# Designing a minibinder for a BED-type domain-containing protein

Target, a BED-type domain-containing protein: MAMKKKPPVMTECEVKVRGRWLPCTLFEALVERSELMRCKYCHGPVQALKESSTGARAHIEHLQSHPGCRFPVSKFCGVESKHPLALK

Starting minibinder: SAEAKAEAFREGYARGPAAMSDEEFRAGYEAFRQSALEKYGIDVSSMTFEEFKEFVRLYAENRDEALRALKRKFSDFDLDQLGAVLRILREIMH

Structure prediction before any mutation:
């Protein structure tokens, strides 16, 4: 039984299909091998990580962190802005 | 061509799967098989035409459920193959 609440993690992102950014679930992100994915909030590049053998949740994370993104919550500066490396 | 078939499918899909004819579904199915083979050398014939129609209807209604069904259907595929299948289907559907 968890002794304290875990912070929320990113479980969806976007993938570019035929020139358009589309919603991308964690399952899709975990199998995506050949395309760049982006954060739906700051548009910075992201990757998907599988659940670890020690129980860390599967999730999506930025390749480079950006303090203007609401994820990860622990690094968020409080004011949202687009990632310096935002994908268009 | 696979792209012409995909475009015919997308025109039907825009009206909703319930309004699609078997010819429109067939176009999508043939585009799927042709693209998988031509782009990635992957044989997806284990998914039958009827299973493809069920996938399309489910994808329109509950995408997460459709993706779980896709994983079950292609459970013998490695992650690169499954990713390729998913990418082809997204391009046909969108």

Every structure and every effect on binding described here was predicted by computer, and none was measured.

## Helix 5 and the target's acidic residues

The first variant was L86Y, in helix 5 of the binder, where the leucine rested against the target's E28. Our model suggested that L86Y greatly hindered recognition of the target. The tyrosine variant could not be placed reliably, so it offered no new contacts to inspect. A long, rigid ring may not have fitted the space that leucine occupied, and the starting sequence remained the working design.

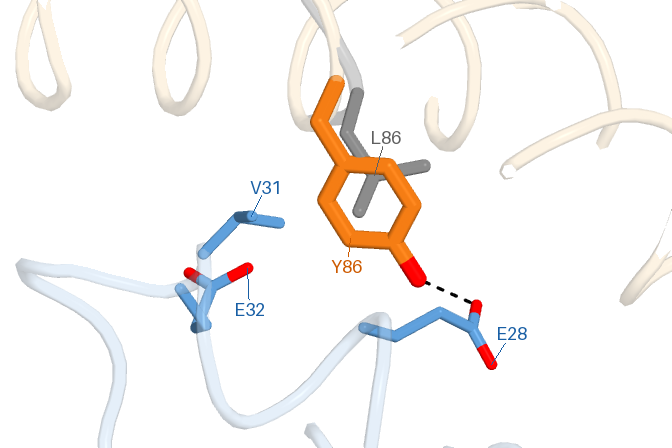
L86Y near target E28, V31 and E32, with the old side chain in gray, the new one in orange and the target's residues in blue. Throughout, dashed lines are the polar contacts of just the one model drawn; the text follows the consensus of the predictions, so the two can differ.

Next door, R87Y replaced an arginine that lay along the target's E35 and formed a salt bridge with it. The predicted grip of the R87Y variant loosened sharply, and no dependable binding arrangement emerged. Tyrosine can donate a hydrogen bond but has no positive charge, so it was probably a poor partner for this acidic loop, with its bulk perhaps adding to the cost.

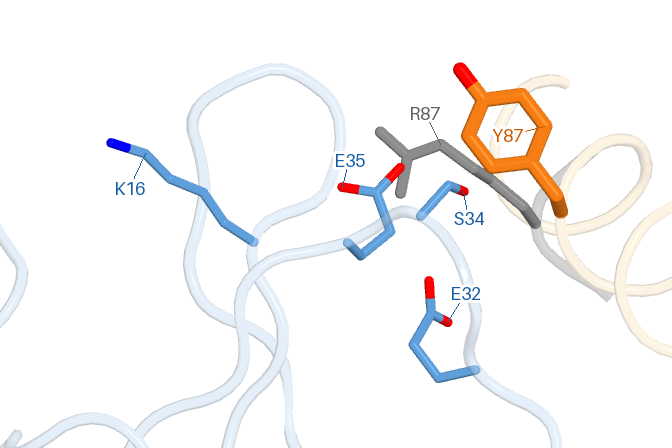
R87Y with target K16, E32, S34 and E35.

R90W+E91I changed two residues further along the helix. Binder R90 touched the target's V15 and V17 and made salt bridges with its E28 and E32, while binder E91 only grazed target V17 and R18. When R90W+E91I was modeled, the complex was strongly destabilized and had no trustworthy geometry. Losing the arginine's charge was a plausible cause, although the paired substitutions left the blame unassigned.

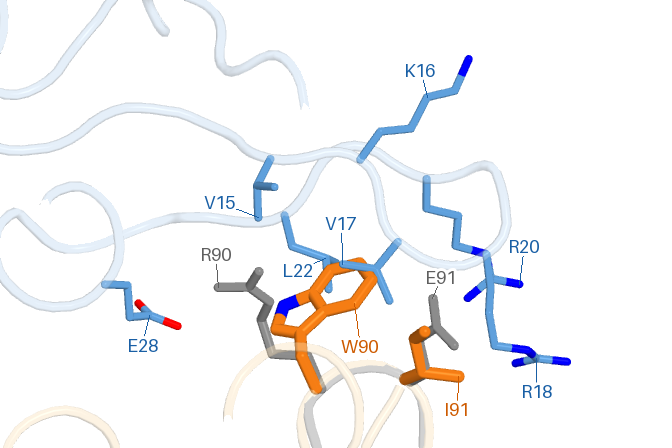
R90W+E91I, laid onto the earlier design's pose, with target V15, V17, R18 and E28 among the residues drawn.

R90Y altered that same arginine, with its valine contacts and salt bridges, while leaving binder E91 alone. With R90Y in the binder, predicted affinity fell steeply, and again the model found no convincing way to dock it. Changing position 90 was therefore enough to do the damage. Arginine offers a hydrocarbon stem for nonpolar neighbors and a charged tip for carboxylates, and an aromatic ring could presumably imitate only the stem.

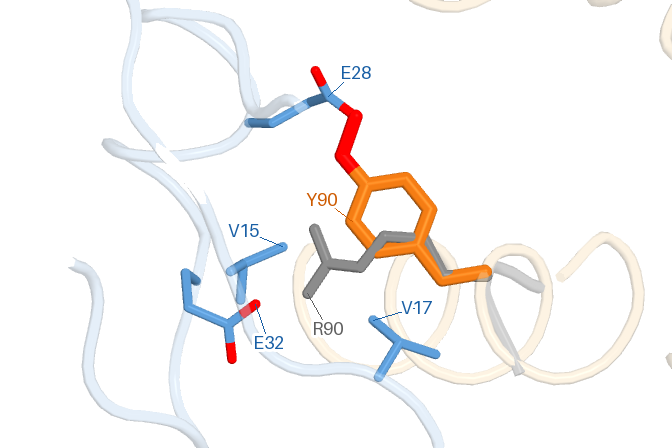
R90Y with target V15, V17, E28 and E32.

L79F+R87G combined substitutions at the binder leucine that touched target R33 and the arginine that paired with target E35. Once both were introduced, the computed verdict for binding was impairment. F79 kept the contact with R33 and also reached the target's K50, but G87 had no lasting contact. Glycine removed the salt bridge and tends to weaken helices, which may have outweighed anything the phenylalanine added, though neither was tested alone. None of these helix 5 variants was carried forward.

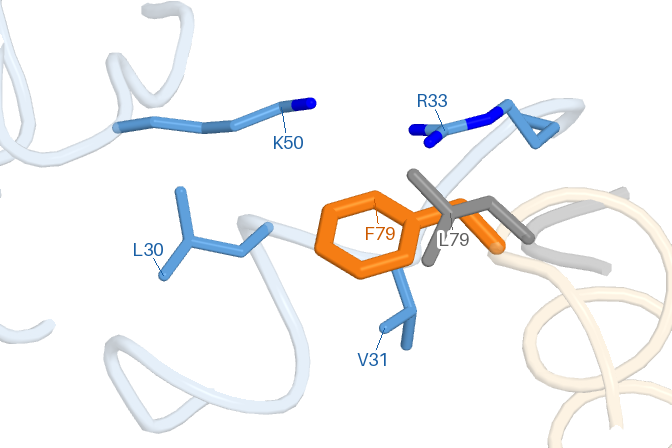
L79F with target L30, V31, R33 and K50.

## Helix 4 and the target's helix

R63E reversed a charge in helix 4. Binder R63 had donated a hydrogen bond to the backbone of target P23 and formed a salt bridge with target E28. The model suggested that R63E severely hindered recognition, leaving the binder without a well-defined position. The new carboxylate would have sat near E28 and a backbone carbonyl, so repulsion was a likely reason. A charge reversal could not show whether the arginine itself was needed.

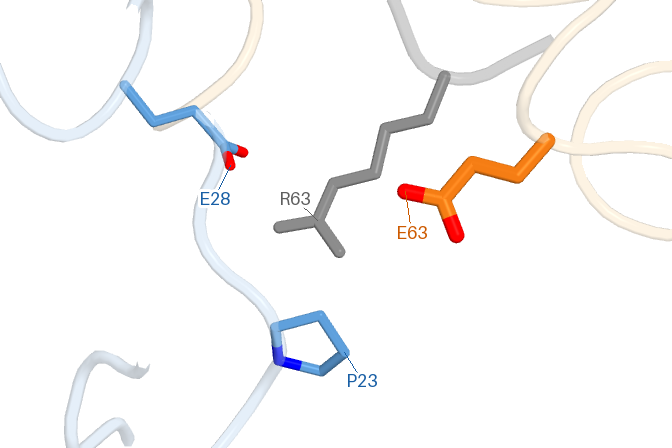
R63E with target P23 and E28.

L67V shortened a helix 4 side chain that leaned on the target's F27 and E28. The modeled grip of the L67V variant tightened, and it became the working design. V67 touched F27 but no longer E28. Meanwhile, binder D64 gained a hydrogen bond to target T25, and binder D64 and R68 both came into contact with F27. The smaller side chain seemed to let the helix settle closer, so that its neighbors contributed more.

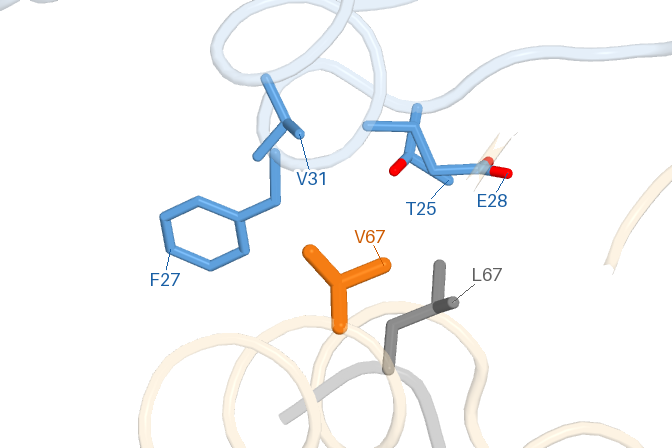
L67V with target T25, F27, E28 and V31.

## Helix 1 and target R18

K5R, made on the L67V design, exchanged one basic residue for another at a helix 1 position with no regular target contact. When K5R was modeled, the complex was essentially unaffected. The arginine also stayed clear of the target, and a new contact between binder V67 and target V31 brought no evident benefit. This was unsurprising for a conservative change away from the interface, and it was not kept.

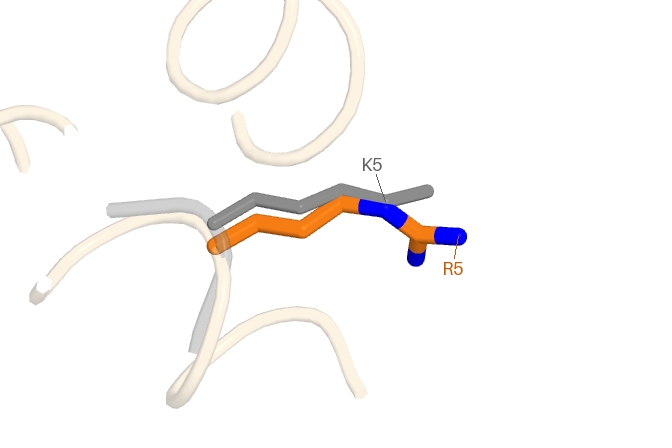
K5R, with no target residue near enough to be drawn.

G12P replaced another helix 1 residue that made no sustained contact. With G12P in the binder, predicted affinity held about level. Proline did not engage the target either, which probably explained the indifference. Because proline often distorts helices, this result was no assurance about folding, and the working design kept its glycine.

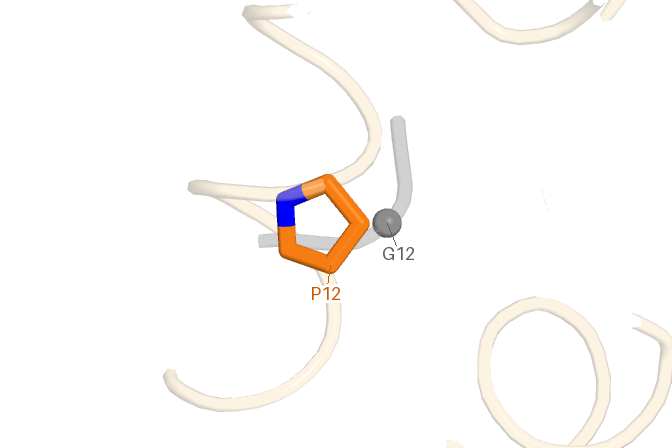
G12P, with no target residue within drawing range.

R10T concerned a binder arginine that lay against the target's R18, bringing two positive charges close together. For R10T, the computed verdict was severe impairment. Threonine only brushed R18. Binder Y59 gained a hydrogen bond to target E28, and binder E91 a backbone hydrogen bond to R18, but binder H94 lost its own backbone bond to R18 and binder R90 left target V15. Arginines can stack despite their charges, and that contact may have steadied this edge of the interface.

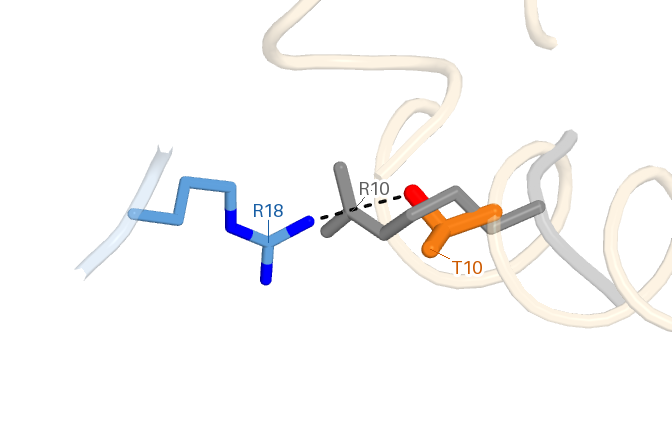
R10T with target R18.

R10Y put an aromatic ring in place of the arginine beside target R18. Our model suggested that R10Y greatly hindered recognition, and it gave no reliable structure for the complex. Although aromatic rings can interact favorably with arginine, size and a flat surface were apparently insufficient here. The reach and flexibility of the original side chain may have mattered.

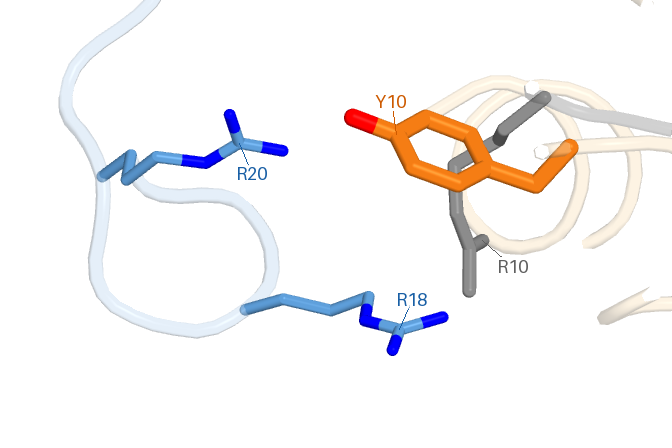
R10Y with target R18 and R20.

E3M+R10N paired a small amide at position 10 with a change to binder E3, which had only a glancing contact with the same target R18. The predicted grip of this variant loosened drastically, and its placement was uncertain. The methionine's effect could not be separated out, but the result agreed with the other replacements of R10. Relieving the apparent charge repulsion had not helped in any of them, and L67V remained the only retained substitution.

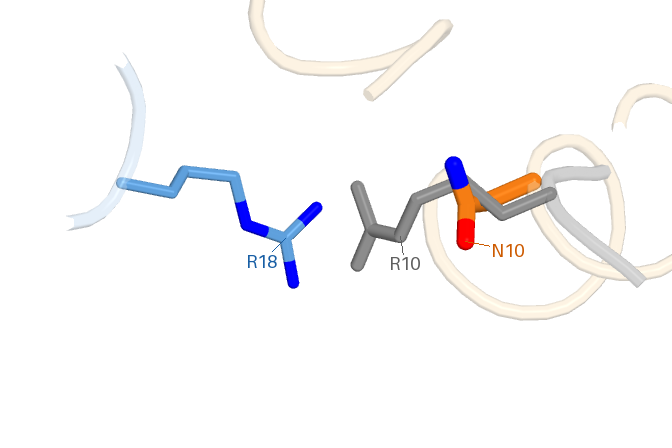
R10N with target R18.

## Helices 3, 4 and 5 across the binding face

Y59I+D64E changed binder Y59, in helix 3, which skimmed target E28, and binder D64, which hydrogen-bonded to target T25 and touched both T25 and F27. When the pair was modeled, the complex was strongly destabilized. I59 made no persistent contact, and E64 scarcely reached T25. Binder R63 also lost its bond to the target's P23 backbone, and binder L82 and L86 parted from target V31. Glutamate's extra methylene may have spoiled a short-range hydrogen bond, but the loss of tyrosine could also have contributed.

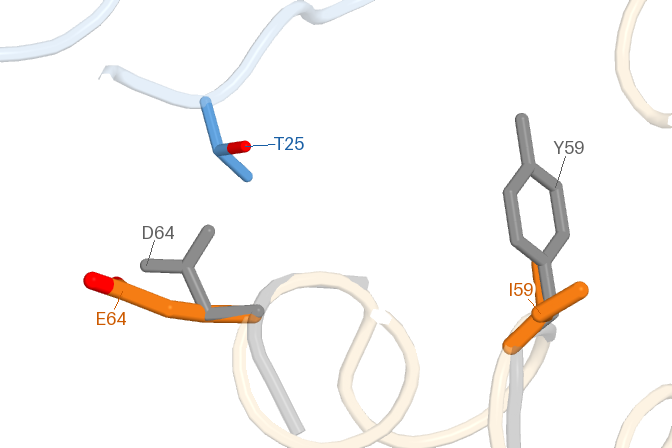
Y59I+D64E with target T25, the old binder laid onto the new pose.

L79M+R87L returned to helix 5. Binder L79 touched target R33, and in the working design binder R87 formed salt bridges with target E32 and E35 and a hydrogen bond to target S34. With both substitutions in place, predicted affinity fell. The binder shifted, bringing M79 against target F27 and L30, and L87 against target E28 and V31. Binder L82 and L86 now reached F27, but binder R10 left target R18, and the hydrogen bonds from binder R63 and D64 to target P23 and T25 disappeared. New nonpolar contacts apparently did not repay the lost polar ones, and the pair was set aside.

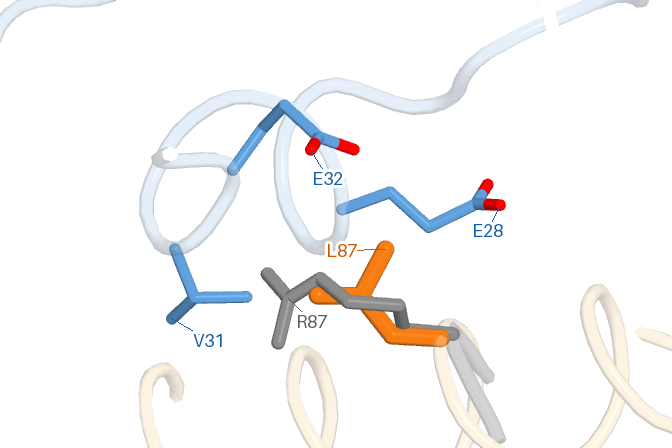
R87L with target E28, V31 and E32, the old binder laid onto the new pose.

R68Y replaced a helix 4 arginine that rested on the target's F27. The computed verdict for binding was no appreciable change. Tyrosine touched the same ring, suggesting that this position supplied contact surface and did not depend on charge. The working design stayed as it was.

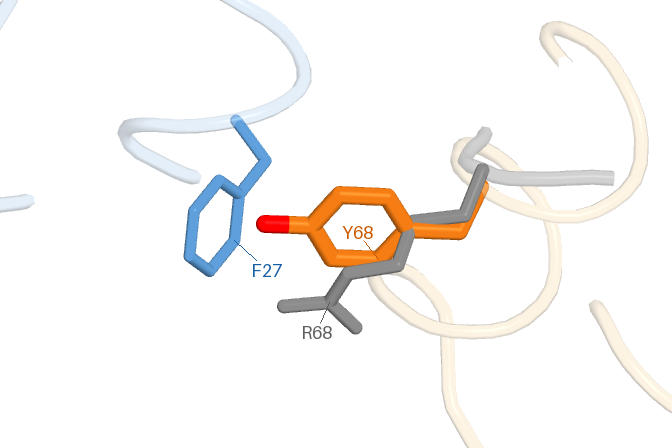
R68Y with target F27.

R63P+R68L removed two helix 4 arginines, the first bonded to the target's P23 backbone and E28 side chain, the second lying against target F27. Our model suggested that R63P+R68L greatly enhanced recognition, and this became the working design. P63 nestled against target T25 and E28, while L68 kept the F27 contact. Binder Y59 now touched and hydrogen-bonded to E28, and binder D64 bonded to the F27 backbone, although binder L82 left target V31 and binder R90 left target V15.

A compact proline near the start of the helix may have allowed a closer fit, with leucine providing a nonpolar partner for F27. Neither substitution could take sole credit. The arginine at 63 was evidently dispensable in this setting, which supported repulsion as the explanation for R63E.

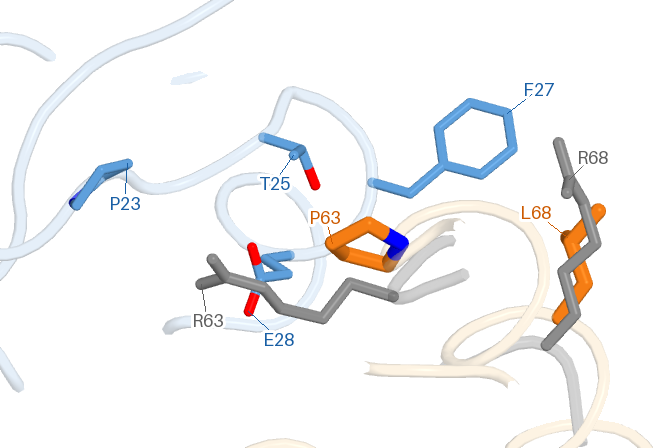
R63P+R68L with target P23, T25, F27 and E28.

R90I was made on this new working design, where binder R90 still touched target V17 and bridged to target E28 and E32. The predicted grip of the R90I variant loosened sharply, with no credible bound arrangement. Isoleucine might have suited the valine, but like tryptophan and tyrosine it could not pair with the glutamates. The arginine was retained.

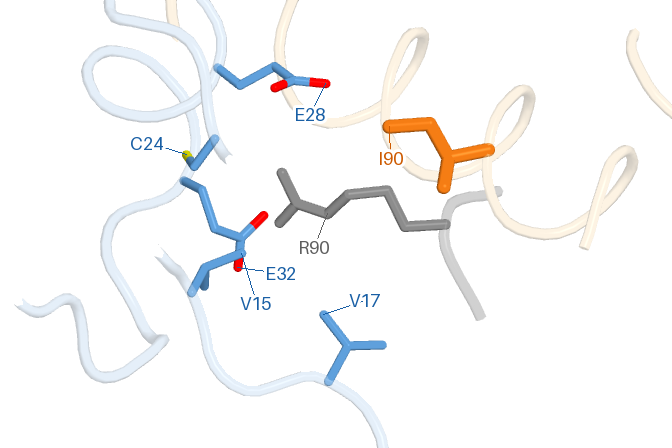
R90I with target V15, V17, C24, E28 and E32.

## The interface as a whole

The best design carried R63P+L67V+R68L. It was predicted to bind far better than the starting sequence, with a confidently modeled interface.

Final minibinder: SAEAKAEAFREGYARGPAAMSDEEFRAGYEAFRQSALEKYGIDVSSMTFEEFKEFVRLYAENPDEAVLALKRKFSDFDLDQLGAVLRILREIMH

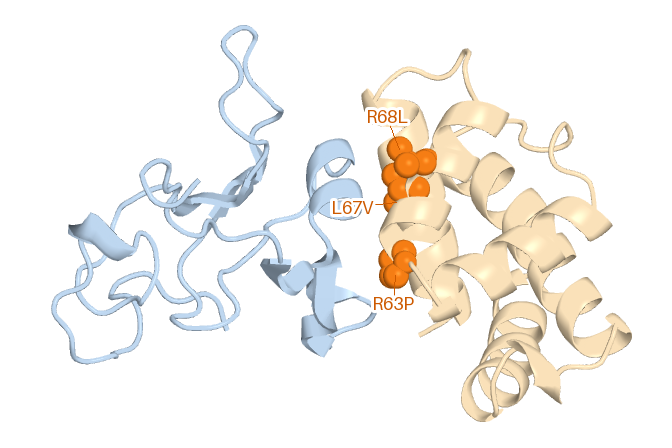
The final complex, with the target in pale blue, the binder in pale orange and the side chains that differ from the start as orange spheres.

The predictions favored arginines at binder positions 87 and 90, facing the target's acidic E28, E32 and E35, and at position 10, beside target R18 despite the like charges. Every variant that replaced one of them fared worse. Binder D80 paired with target R33, and binder H94 made backbone hydrogen bonds to target R18 and R20, but neither was tested.

Around target T25, F27 and E28, the predictions favored a close fit from modest nonpolar side chains: valine at binder position 67, and proline at 63 together with leucine at 68. Binder Y59 and D64 supplied hydrogen bonds there, and leucine was preferred to tyrosine at 86. The changes to avoid, on this computed evidence, were a negative charge at 63, a bulky ring at 86, replacing Y59 and D64 together, and trading the arginines at 10, 87 or 90 for uncharged residues.